The target is the molybdopterin synthase sulfur carrier subunit from unclassified Candidatus Aminicenantes.

Target sequence: MTKVKVKLFGPFRDLFGGRELEFELPAEVRLRDLLRRLCDTSEREKQVFAGQEVLQPHVIIMKNGIPVPRPGGLETPLQDGDIIAIFPFLGGG

Starting nanobody, numbered sequentially along the chain: QLQLVESGGGLVQAGGSMRLSCAASRNIRLYVTGWHRQAPGKQRELVAKIFDERIDYADSVKGRFTISRDNTKNTVYLQMNSLKVEDTAVYYCAASDVLREETYWGQGTQVTVSS

Backbone model:
Amino acid sequence: MTKVKVKLFGPFRDLFGGRELEFELPAEVRLRDLLRRLCDTSEREKQVFAGQEVLQPHVIIMKNGIPVPRPGGLETPLQDGDIIAIFPFLGGG
Amino acid sequence: QLQLVESGGGLVQAGGSMRLSCAASRNIRLYVTGWHRQAPGKQRELVAKIFDERIDYADSVKGRFTISRDNTKNTVYLQMNSLKVEDTAVYYCAASDVLREETYWGQGTQVTVSS
């Protein structure tokens, strides 16, 4: 089993109902598998995905403090103890 | 505290080019960084922002301005080409800490485009 922690920022806190969630997943999982578990309603899926297997442009995801690639980030392998942060490409900067 | 220092502003003829730099006092890898501008009598507006491979531009500058970032030098750049009189403004560097949701601003640098 692979235990992954998901940290949520900005509007994603309200969308997913918390600042931090924990998931237990099968071995050999990818980021896409985590996101499918996380996005368990039509509204959650719509806010995170722009289409089949395509993230909304403003969604930024980091694994252990390192942004996942664009494109190809959904293929990022996950390991036990990984920390995934999800936040918006928003703000003044 | 993150400090931002802009440089490179000045006077330039319309159609010319200018490059702005913004030096940060510490590592900016986990910041959304960018440039805003404020013309006389107008509200401050986003010009460009960058985080990792993500870049966003105001429609008014697309194709003419290029933002870039050198994380090893903790510096953000704005290359401004094909400058117009309406680009005249004070340009501000900004950095937003994505994890702490805090925004820091530079003091601004004047860009004046003459016809």

Every structure and binding outcome described here is a computational prediction, not a measurement.

## Step 1: G34L and K49R

With G34L in CDR1 and K49R in CDR2, predicted binding is unchanged from the starting design, which remains the reference. Binder position 34 trades a backbone hydrogen bond with target G93 for packing against target G91. Arginine, long and positive like lysine, keeps the hydrogen bond to the target's F89 backbone, which may explain why it is tolerated.

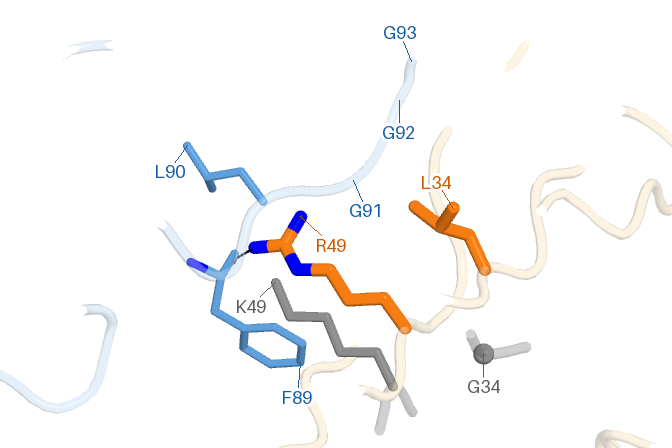
K49R and G34L beside target F89 to G93, with old side chains gray, new ones orange and target residues blue. These views use one predicted model apiece and draw its polar contacts as dashes; a bond that most other predictions lack is treated as absent in the text.

## Step 2: T33Y

The CDR1 swap T33Y is computed to be neutral. Threonine only grazes target G93, and tyrosine finds no lasting partner. Binder H36 and S96 lose hydrogen bonds to target G92, while binder K49 gains one to the backbone of target L90, perhaps in compensation.

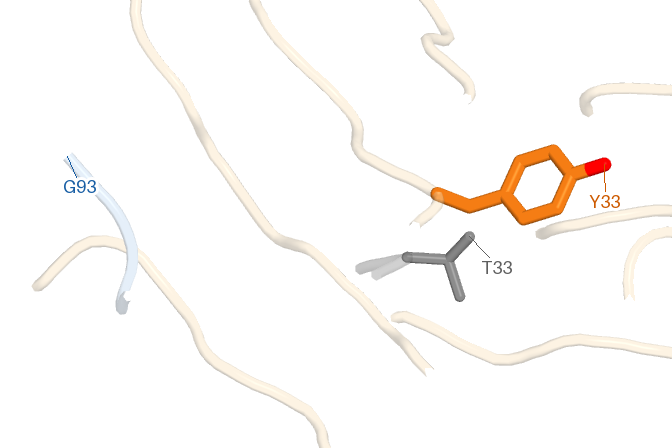
T33Y shown with target G93.

## Step 3: V32E and A94L

A variant with V32E in CDR1 and A94L in CDR3 is predicted to bind worse. In the reference, the valine rests against target F89 and G93, while the alanine brushes target G92 and G93. The variant cannot be placed reliably. A charge beside the phenyl ring is a plausible cost, but neither swap is isolated.

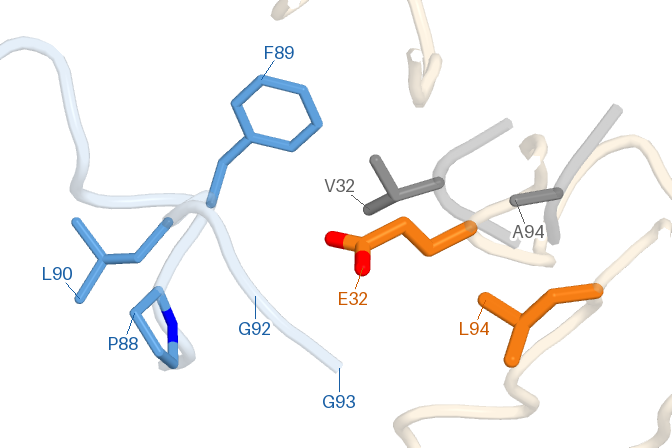
V32E and A94L with target F89, G92 and G93.

## Step 4: R29G, D52E and E101R

Together, R29G, D52E and E101R bring a large predicted loss. Binder R29 skims the target's G65 to P67 loop, and binder D52 leans on P67. In CDR3, E101 forms a salt bridge with target R13 and a hydrogen bond to the target's G10 backbone. Reversing that charge could repel R13, although the new arrangement is uncertain and any of the swaps may contribute.

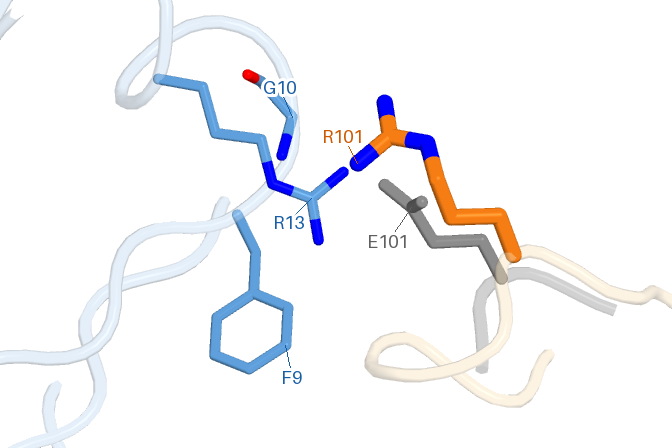
E101R laid onto the earlier design's pose, with target F9, G10 and R13.

## Step 5: I50H and F51L

Predicted binding is reduced by I50H and F51L in CDR2. Binder I50 hardly reaches target F89, whereas binder F51 sits among the hydrophobic target residues I60, P67, F87 and F89. Leucine may fill this space less well, but no dependable model of the complex emerges, and the histidine could also matter.

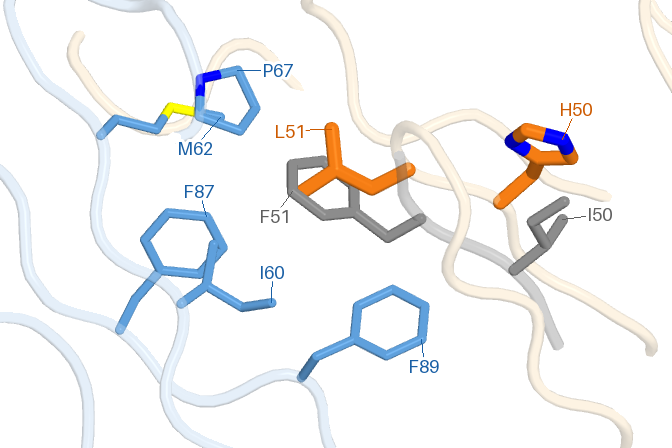
F51L and I50H with target I60, P67, F87 and F89.

## Step 6: S96T and E101L

The CDR3 swaps S96T and E101L leave predicted binding about the same. Threonine keeps serine's hydrogen bond to the target's G92 backbone, loses the one to G93 and meets G91. Leucine gives up the salt bridge with target R13. That pairing therefore seems dispensable here, though removing a charge is a milder change than reversing it.

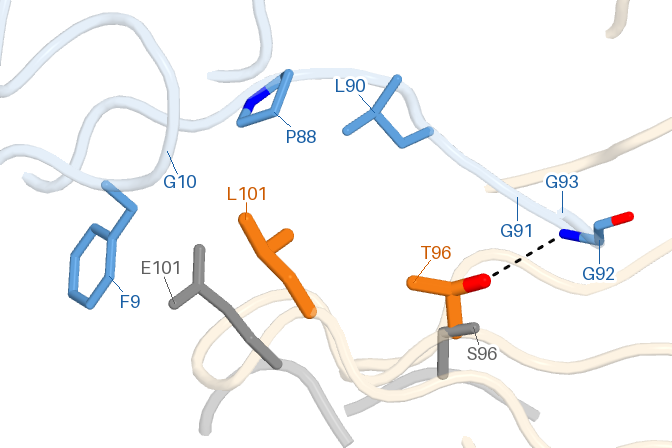
S96T and E101L with target G10, P88 and G91 to G93.

## Step 7: T33D and A94M

Combining T33D with A94M has no clear predicted effect. Aspartate makes no stable target contact, while the longer methionine reaches target G91 and G92. Binder G34 and H36 lose their hydrogen bonds to the target's glycine tail, so the added packing may merely replace other interactions.

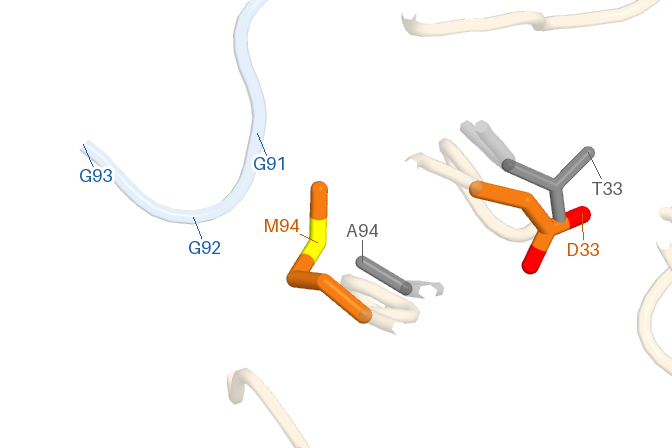
A94M and T33D with target G91, G92 and G93.

## Step 8: T33N

T33N alone yields neither a predicted gain nor a loss. Like tyrosine and aspartate, asparagine drops threonine's faint contact with target G93 and forms no steady substitute. Binder position 33 appears to contribute little to recognition.

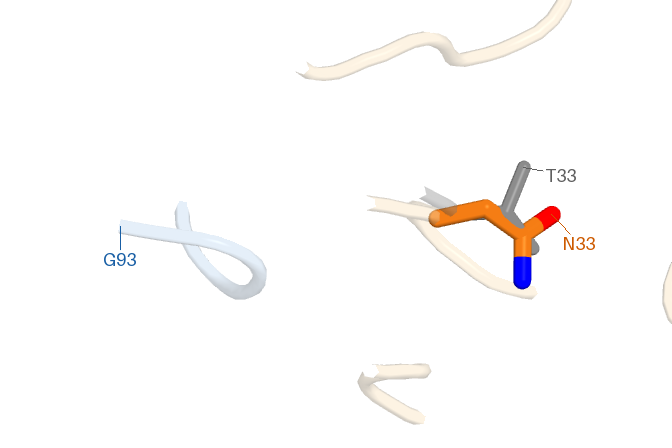
T33N shown with target G93.

## Step 9: R54L and A94L

Predicted binding holds level with R54L in CDR2 and A94L. Binder L54 retains arginine's packing against target I60, R70 and F89. It loses a hydrogen bond to the target's V59 backbone but also removes a positive charge near R70, effects that may cancel. Binder L94 fits against target G92, which suggests that V32E was the more damaging swap in step 3.

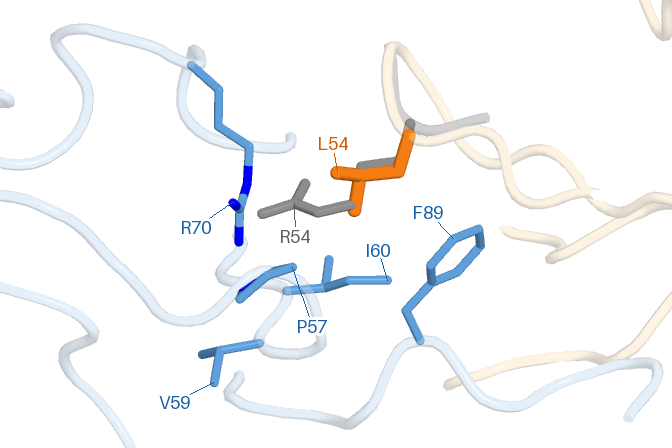
R54L with target V59, I60, R70 and F89.

## Step 10: F51V

On its own, F51V is computed to be strongly unfavorable. The variant has no trustworthy placement, so its contacts are unknown. A short, branched valine presumably cannot span target I60, P67, F87 and F89 as the aromatic ring does, a reading consistent with the leucine variant in step 5.

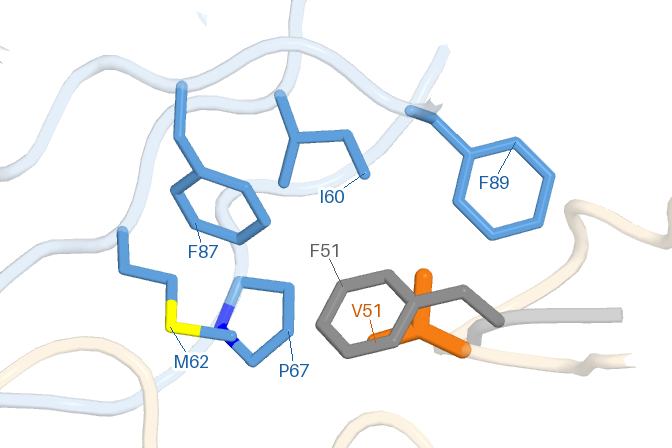
F51V with target I60, M62, P67, F87 and F89.

## Step 11: V32H

The predicted effect of V32H is negative. Valine offers a compact nonpolar surface to target F89 and G93, and how the histidine variant would sit is unresolved. Both histidine and the earlier glutamate are larger and more polar, so either crowding or the cost of burying polar atoms could be responsible.

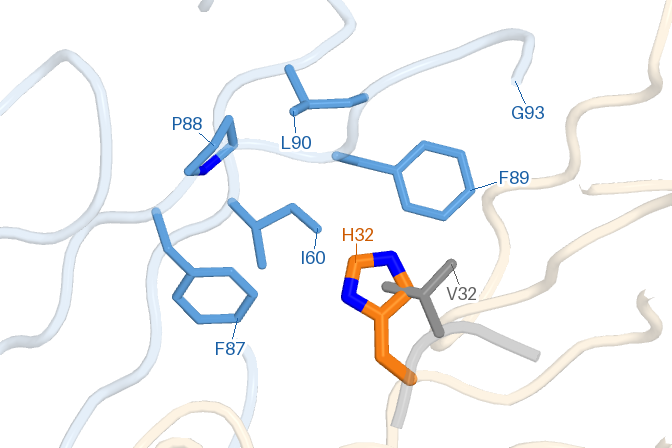
V32H with target F87, F89, L90 and G93.

## Step 12: L30W

With L30W in CDR1, the nanobody is predicted to bind better, and this variant becomes the reference. Leucine touches target M62 on a strand, whereas tryptophan lies against target P67 in a loop. Aromatic faces pair well with proline rings, which may explain the gain. Binder F51 now reaches target M62, binder D56 meets target F89, and binder K49 bonds to the target's L90 backbone. Binder G34 and H36 lose their hydrogen bonds to the glycine tail.

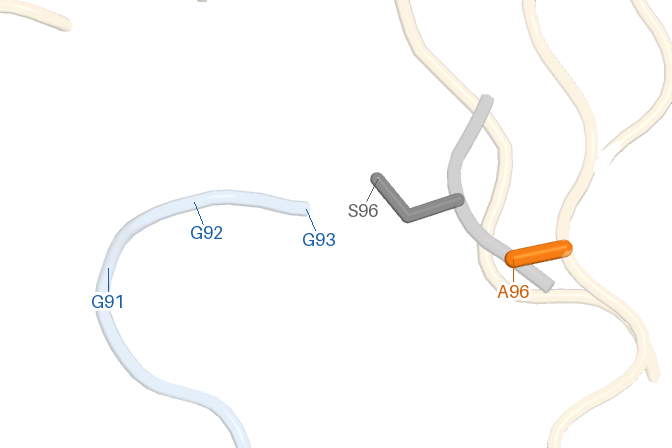
S96A with target G91, G92 and G93.

Correction of order: the single swap S96A comes just before L30W and is compared with the starting design. It leaves predicted binding unchanged and is not carried forward. Without its hydroxyl, binder position 96 loses hydrogen bonds to the backbone of target G92 and G93, while binder K49 gains one to target G91, again suggesting that contacts with the tail are interchangeable.

## Step 13: L30W as a single swap

The predicted gain from L30W is thus likewise relative to the starting design, with binder S96 intact, and can be assigned to the tryptophan alone.

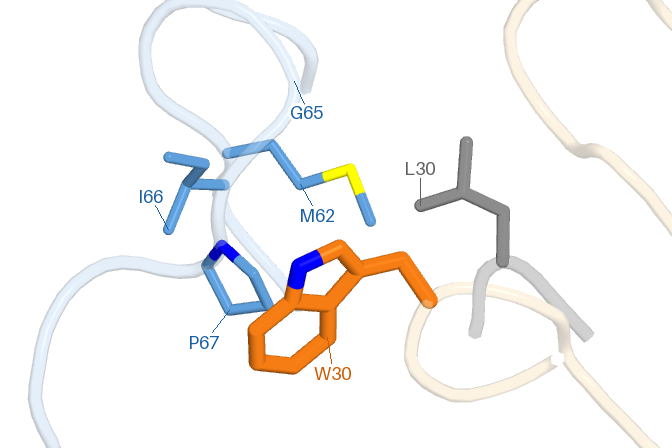
L30W with target M62, G65, I66 and P67.

## Step 14: D56Y and V98L

Adding D56Y in CDR2 and V98L in CDR3 improves predicted binding, and both enter the reference. Tyrosine contacts the same target residues as aspartate, F89 and G91, but its ring may suit the phenylalanine better than a carboxylate does. Binder L98 keeps target F87 and loses target F9, while binder L99 shifts from F9 to F87. The contributions of the swaps cannot be separated.

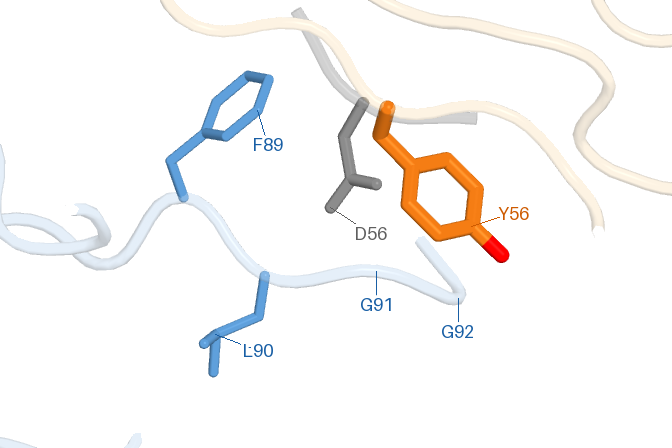
D56Y with target F89, L90, G91 and G92.

## Step 15: I50V, L98V and L99P

I50V, L98V and L99P produce a large predicted gain and are all carried forward. Binder position 50 remains marginal to target F89, and the restored V98 touches target F9 as well as F87. At binder position 99, proline keeps target M62, exchanges target F87 for A85 and forms a backbone hydrogen bond with target K7. Its ring may hold CDR3 in a shape suited to these strands, though the credit belongs to the combination.

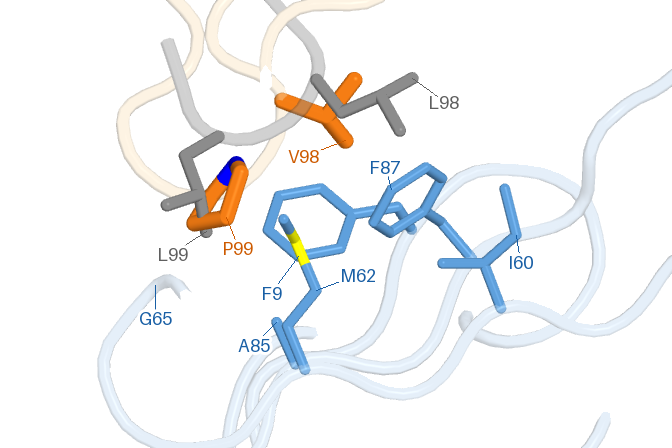
L99P and L98V with target F9, M62, A85 and F87.

## Step 16: R54I and P99D

The variant carrying R54I and P99D is predicted to bind far worse, so the reference stands. Binder R54 had bonded to the backbone of target P57 and V59, and the new contacts cannot be assigned with confidence. Since leucine was tolerated at 54 in an earlier background, suspicion falls on aspartate, which would remove proline's rigidity and bring charge to target M62 and A85. Isoleucine may still share the blame.

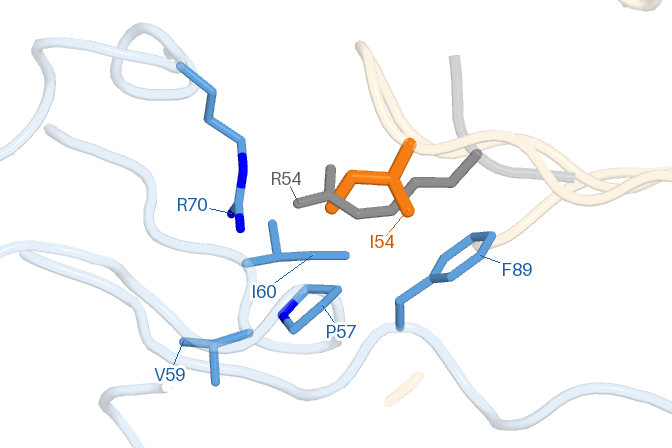
R54I with target P57, V59, I60, R70 and F89.

## What the predictions favor

The best design is that of step 15, which differs from the start by L30W, I50V, D56Y and L99P and is predicted to bind far better.

Final sequence: QLQLVESGGGLVQAGGSMRLSCAASRNIRWYVTGWHRQAPGKQRELVAKVFDERIYYADSVKGRFTISRDNTKNTVYLQMNSLKVEDTAVYYCAASDVPREETYWGQGTQVTVSS

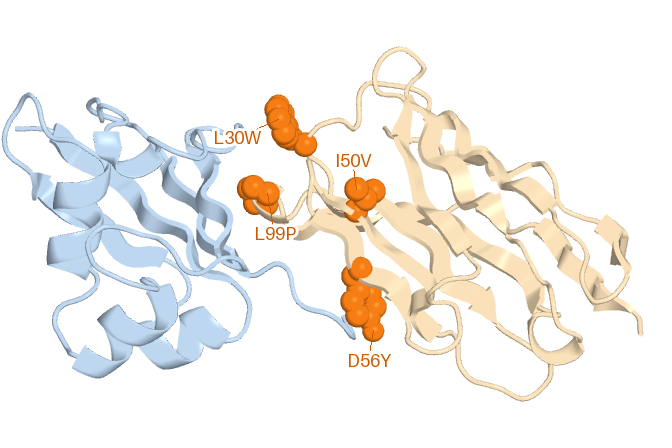
The final complex, with the target pale blue, the binder pale orange and side chains that differ from the start as orange spheres.

The predictions favor aromatic side chains against the target's hydrophobic surface. The clearest cases are binder F51, over target I60, M62, P67 and F89, and binder W30, against P67. Binder Y56 beside target F89, V98 on target F9 and F87, and a rigid P99 near target K7, M62 and A85 are supported as parts of combinations.

Around this core, binder K49 and R54 supply packing and hydrogen bonds to the target backbone, and binder E101 pairs with target R13, although variants with leucine at 54 or 101 are tolerated. Changes at binder position 33, or in contacts with the target's glycine tail, offer little predicted benefit. The models argue against a smaller aliphatic residue at binder position 51 and a larger polar one at 32, and, less certainly, against a negative charge at 99 or a positive one at 101.